# Antibody mutations at the LptA interface

The target is the lipopolysaccharide transport periplasmic protein LptA, from unclassified Gammaproteobacteria.

Target sequence: MSTAEDQVFKYLLFGLLFPVKGSGLESDQWQPIRIQADSAEIIEERGLSIYKGDVSIVQGSLQINAETVEIKSEDRKILEVLALSNVGSKKLARFRQTLSNDGEEIFAEAKKISYMVQEGHLTLNGQAKLEQREDIFSGEMLFYDINRGSVNLESGSPKGRINMTISPKEKL

Starting antibody Fv, numbered sequentially along each chain: VH: EVQLVESGGDLVKPGGSLKLSCAASRFDFSSKKMSWVRQTPDKRLEWVATITPEGLETYYPDSVKGRFTISRDNAKNTLYLQMSSLRSEDTAMYYCARLVEKIVAYWGQGTSVTVSS VL: DVVMTQTPLSLPVSLGDQASISCRSSQSLLNSDGINMLHWYLQKPGQSPKVLMYKVSDRASGVSDRFSGSGSGTDFTLKISRVEAEDLGVYFCSQSITNHITFGAGTKLELK

All structures and binding effects here come from computation rather than measurement.

## The heavy-chain loops

Problem: What is your verdict on heavy Val100→Pro + Tyr106→Leu: a help, a hindrance, or neither?

Solution: A large predicted hindrance. In the template, the best design so far, these CDR-H3 residues meet target Glu170: Tyr106 hydrogen-bonds to it, and Val100 packs against it and target Leu172. The mutant cannot be placed reliably. Leucine lacks the hydroxyl and proline constrains the backbone, so either could be responsible.

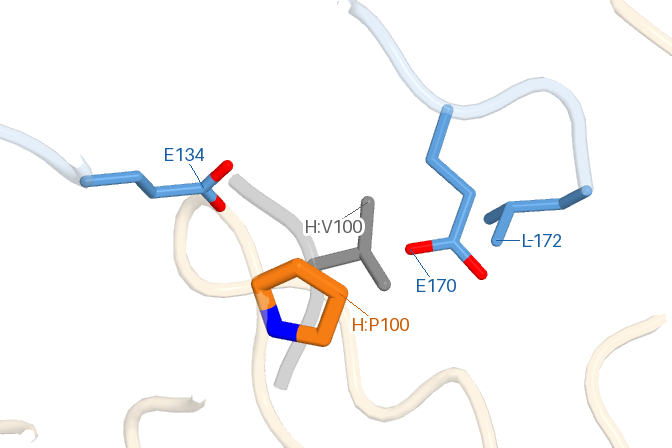
Heavy Val100→Pro near target Glu134, Glu170 and Leu172, with the mutant overlaid on the template's pose (old side chain gray, new orange, target blue). The close-ups each come from a single predicted structure, whose polar contacts are dashed; the discussion ignores those that don't recur across predictions.

Problem: Does heavy Glu54→Leu + Glu57→Pro favour or disfavour binding?

Solution: It is predicted to disfavour binding. In CDR-H2, position 54 loses a salt bridge to target Lys129 and a backbone hydrogen bond to target Glu131. Position 57 loses salt bridges to target Arg94 and Arg96. Both still pack, but heavy Thr52 and Leu56 shed contacts. Neither mutation can be blamed alone.

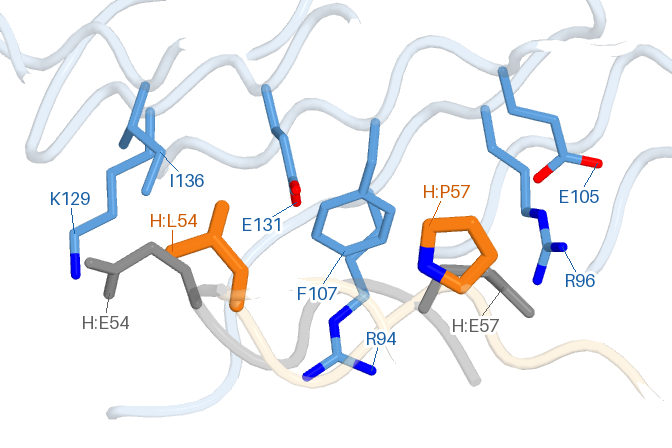
Heavy Glu54→Leu + Glu57→Pro with target Arg94, Arg96, Phe107, Lys129, Glu131 and Ile136.

Problem: What is the expected binding outcome of heavy Glu57→Asp?

Solution: Probably diminished binding. Aspartate keeps the salt bridge to target Arg96 but, apparently too short, misses target Arg94. Heavy Thr52 also stops packing against target Phe107.

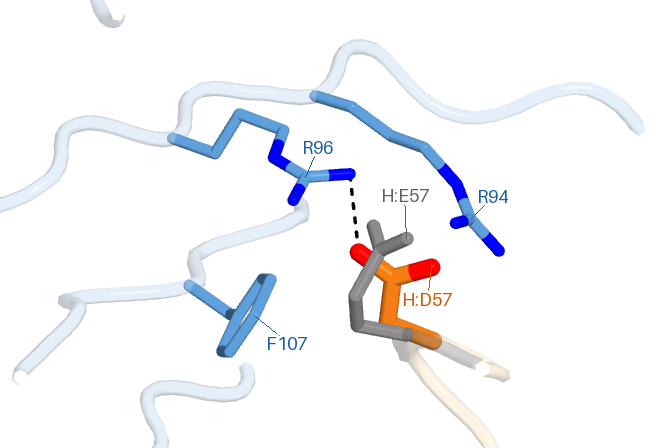
Heavy Glu57→Asp beside target Arg94, Arg96 and Phe107.

Problem: Should heavy Tyr59→Asn + Glu101→His go into the affinity-maturation round?

Solution: No; it is predicted to undermine binding severely. In the template, Tyr59 of CDR-H2 packs against and hydrogen-bonds to target Glu105, while Glu101 of CDR-H3 makes a backbone hydrogen bond to target Glu134. No dependable pose emerges for the mutant, and the two effects cannot be separated.

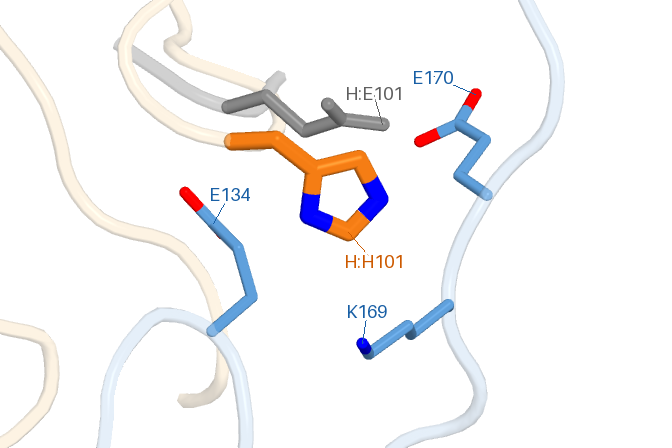
Heavy Glu101→His near target Glu134, Lys169 and Glu170.

Problem: Might the heavy Gly55→Ser mutant be expected to bind more poorly?

Solution: No; predicted binding is similar. Glycine only grazes target Glu131, and serine merely brushes it and target Arg94. This CDR-H2 position seems to have room for a small side chain, with little to gain. The template keeps glycine.

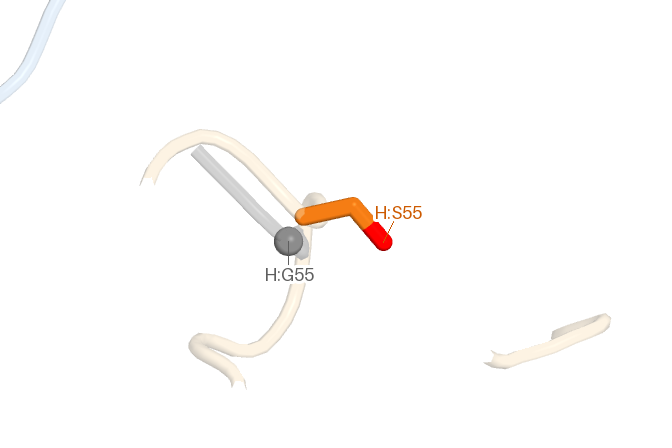
Heavy Gly55→Ser, with no target residue near enough to draw.

Problem: Is heavy Thr52→Tyr + Arg98→Gln a help, a hindrance, or neither?

Solution: A predicted hindrance. Thr52 of CDR-H2 packs against target Phe107 and hydrogen-bonds to target Glu131; Arg98 of CDR-H3 forms a salt bridge with target Glu170. The mutant's pose is uncertain. Tyrosine's bulk, glutamine's lack of charge, or both may matter.

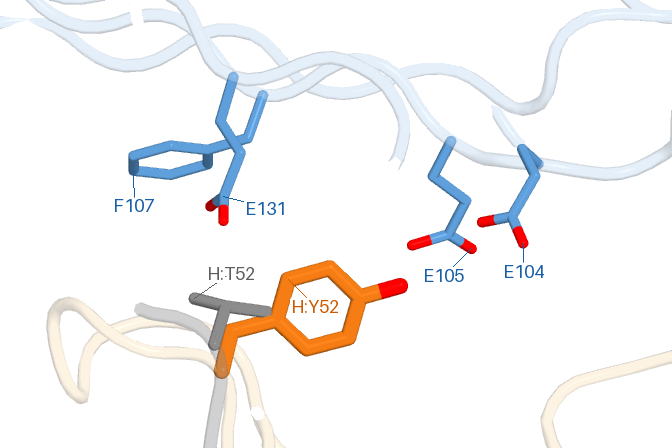
Heavy Thr52→Tyr among target Glu104, Glu105, Phe107 and Glu131.

Problem: Does heavy Thr52→Arg favour or disfavour binding?

Solution: It disfavours binding in the prediction, again without a trustworthy pose. Arginine could in principle pair with target Glu131, but both large replacements suggest that the space beside target Phe107 suits compact threonine.

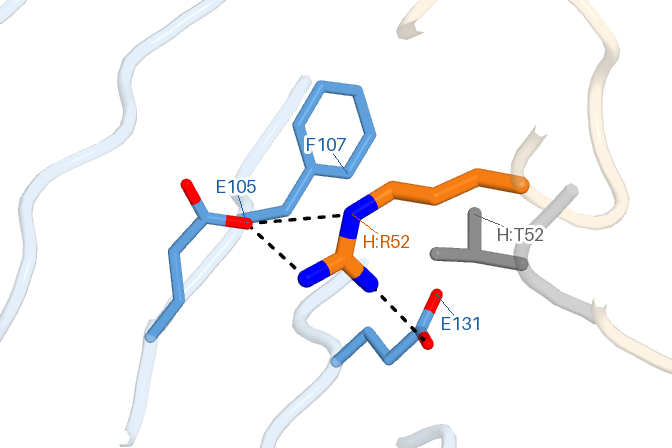
Heavy Thr52→Arg near target Glu105, Phe107 and Glu131.

Problem: What binding outcome is expected for heavy Leu56→Ile?

Solution: Probably diminished binding. Leu56, in CDR-H2, lies against target Phe107, Glu109 and Glu131, and makes a backbone hydrogen bond to target Arg94. The mutant cannot be positioned with confidence. Isoleucine is similarly hydrophobic but branches nearer the backbone, so shape may be the issue.

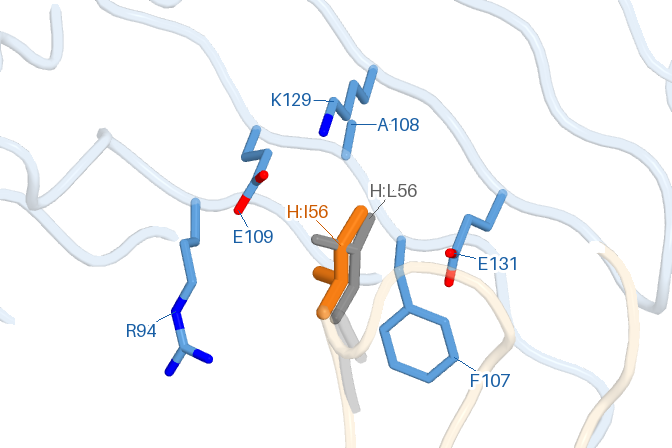
Heavy Leu56→Ile with target Arg94, Phe107, Glu109 and Glu131.

## The light-chain CDR-L1 loop

Problem: Should light Ser32→Ile + Met37→Arg go into the affinity-maturation round?

Solution: Yes; it is predicted to boost binding and becomes the template. Ser32 hydrogen-bonded to target Asp102, whereas isoleucine packs along the target loop from Ser100 to Gly103. Met37 had no consistent contact, and arginine only skims target Asp102. Light Asn31 gains a hydrogen bond to that aspartate's backbone, and heavy Lys32 a salt bridge to target Glu134. Broader packing or added positive charge could explain the gain.

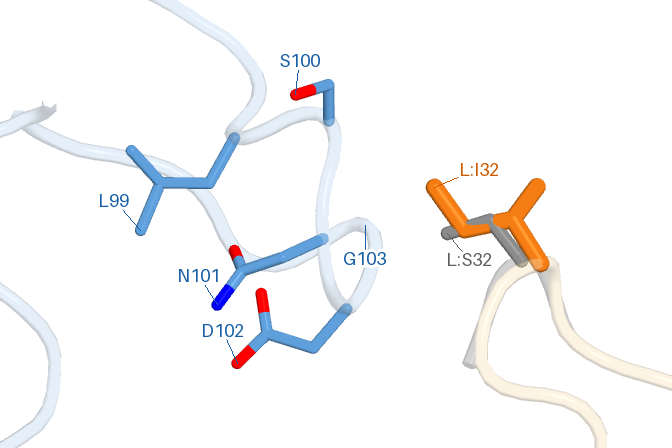
Light Ser32→Ile along target Leu99 to Gly103, with the old binder overlaid on the new pose.

Problem: Might the light Asn31→Ile mutant be expected to bind more poorly?

Solution: Yes, poorer binding is expected. Isoleucine packs against target Asp102 but gives up the hydrogen bond to its backbone. Light Ile32 and Asp33 also lose their packing there, suggesting that asparagine helps seat the loop.

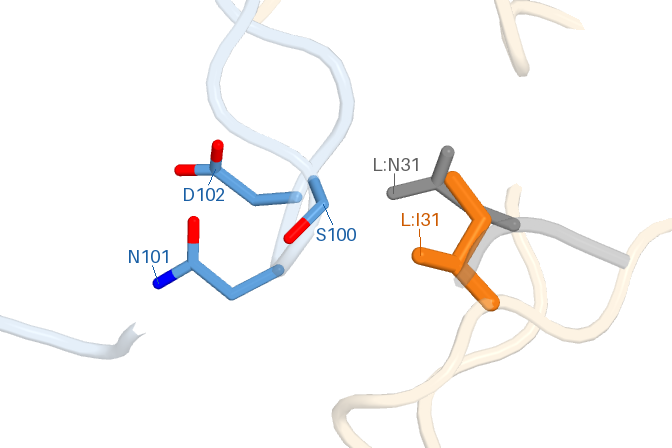
Light Asn31→Ile beside target Ser100, Asn101 and Asp102.

## Heavy CDR-H2 and CDR-H3

Problem: What is your verdict on heavy Glu57→Gly: a help, a hindrance, or neither?

Solution: A predicted help, and the new template. Glycine surrenders the salt bridges to target Arg94 and Arg96 and scarcely reaches target Phe107. Heavy Lys32, heavy Leu56 and light Asn31 each lose a polar contact, while heavy Tyr59 gains packing against target Glu105. These contacts hardly explain the improvement; extra room or flexibility may let Tyr59 settle.

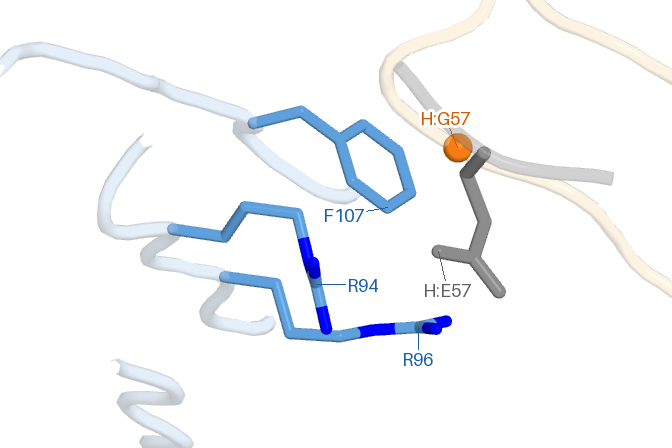
Heavy Glu57→Gly near target Arg94, Arg96 and Phe107.

Problem: Does heavy Tyr59→Leu favour or disfavour binding?

Solution: It is predicted to disfavour binding strongly. Tyrosine hydrogen-bonds to target Glu105 and packs against it and target Phe107. Leucine makes only glancing contact with target Arg96 and Glu105. A new hydrogen bond from light Asn99 to target Glu105 evidently cannot replace the ring and hydroxyl.

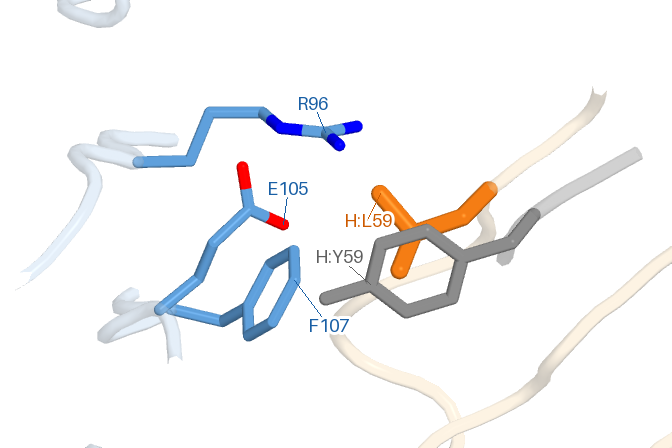
Heavy Tyr59→Leu with target Arg96, Glu105 and Phe107.

Problem: What is the expected binding outcome of heavy Gly57→Glu + Tyr106→His?

Solution: Probably diminished binding. Glutamate restores the salt bridges to target Arg94 and Arg96, but heavy Tyr59 loses its packing. His106 only grazes target Glu170, to which tyrosine hydrogen-bonded. Glutamate has already fared worse than glycine, so histidine's share is unclear.

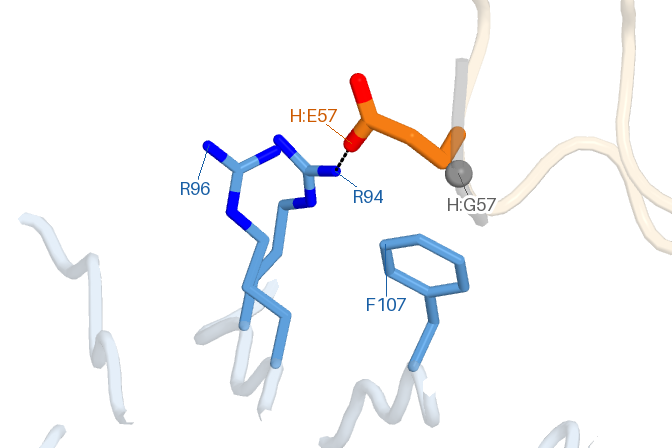
Heavy Gly57→Glu beside target Arg94, Arg96 and Phe107.

Problem: Should heavy Gly57→Lys go into the affinity-maturation round?

Solution: No; it is predicted to undermine binding. Lysine packs against target Phe107 but brings positive charge close to target Arg96. Despite contacts regained elsewhere, heavy Tyr59 again loses its packing, suggesting that a long side chain of either charge disturbs it.

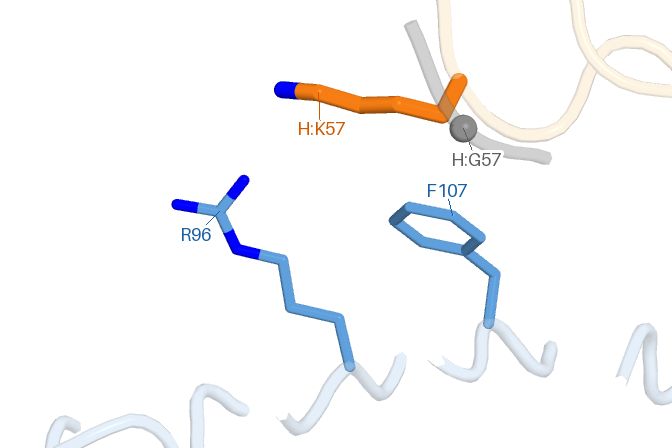
Heavy Gly57→Lys near target Arg96 and Phe107.

Problem: Might the heavy Glu54→Tyr mutant be expected to bind more poorly?

Solution: No; it is predicted to bind better and becomes the template. Tyrosine gives up the salt bridge to target Lys129 but keeps the backbone hydrogen bond to target Glu131 and the packing against target Lys129, Glu131 and Ile136. It also reaches target Phe137 and hydrogen-bonds to target Ser138, which leucine did not. Heavy Ser31 gains packing against target Thr165, and heavy Lys33 a salt bridge to target Glu134. A broad ring with a polar tip seems to suit this strand surface.

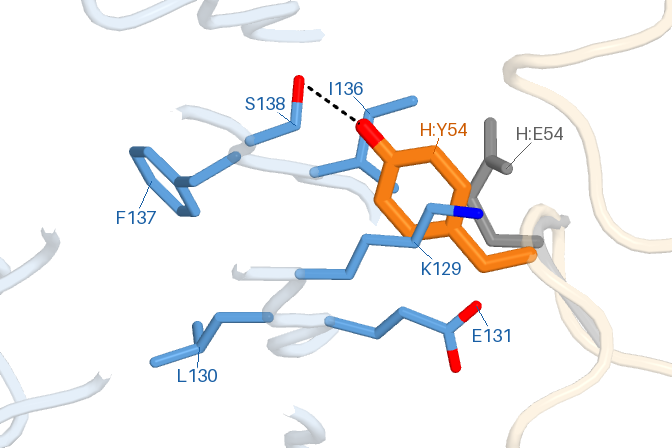
Heavy Glu54→Tyr with target Lys129, Glu131, Ile136, Phe137 and Ser138.

## The whole interface

The best design carries heavy Glu54→Tyr + Glu57→Gly and light Ser32→Ile + Met37→Arg. It is predicted to bind far better than the start, with a confidently modelled interface.

Final sequence: VH: EVQLVESGGDLVKPGGSLKLSCAASRFDFSSKKMSWVRQTPDKRLEWVATITPYGLGTYYPDSVKGRFTISRDNAKNTLYLQMSSLRSEDTAMYYCARLVEKIVAYWGQGTSVTVSS VL: DVVMTQTPLSLPVSLGDQASISCRSSQSLLNIDGINRLHWYLQKPGQSPKVLMYKVSDRASGVSDRFSGSGSGTDFTLKISRVEAEDLGVYFCSQSITNHITFGAGTKLELK

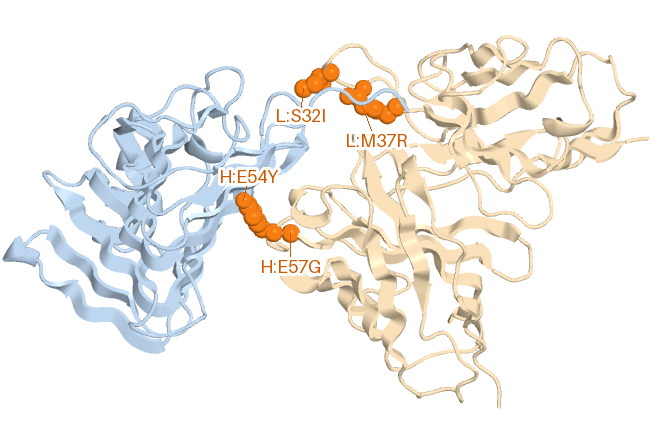
The final complex, with the target pale blue, the binder pale orange and the mutated side chains as orange spheres.

Against the target's strands, the predictions favour compact heavy Thr52, leucine at heavy 56, tyrosines that both pack and hydrogen-bond at heavy 54 and 59, and glycine at heavy 57. Around target Glu170 and Leu172, they favour keeping heavy Arg98 for charge, Val100 for packing and Tyr106 for hydrogen bonding, although none was mutated alone. At the target's Asp102 loop, they favour polar light Asn31 with the light Ile32 and Arg37 pair.

They disfavour bulk at heavy 52, isoleucine at heavy 56 or light 31, charged side chains at heavy 57, and loss of the heavy Tyr59 ring.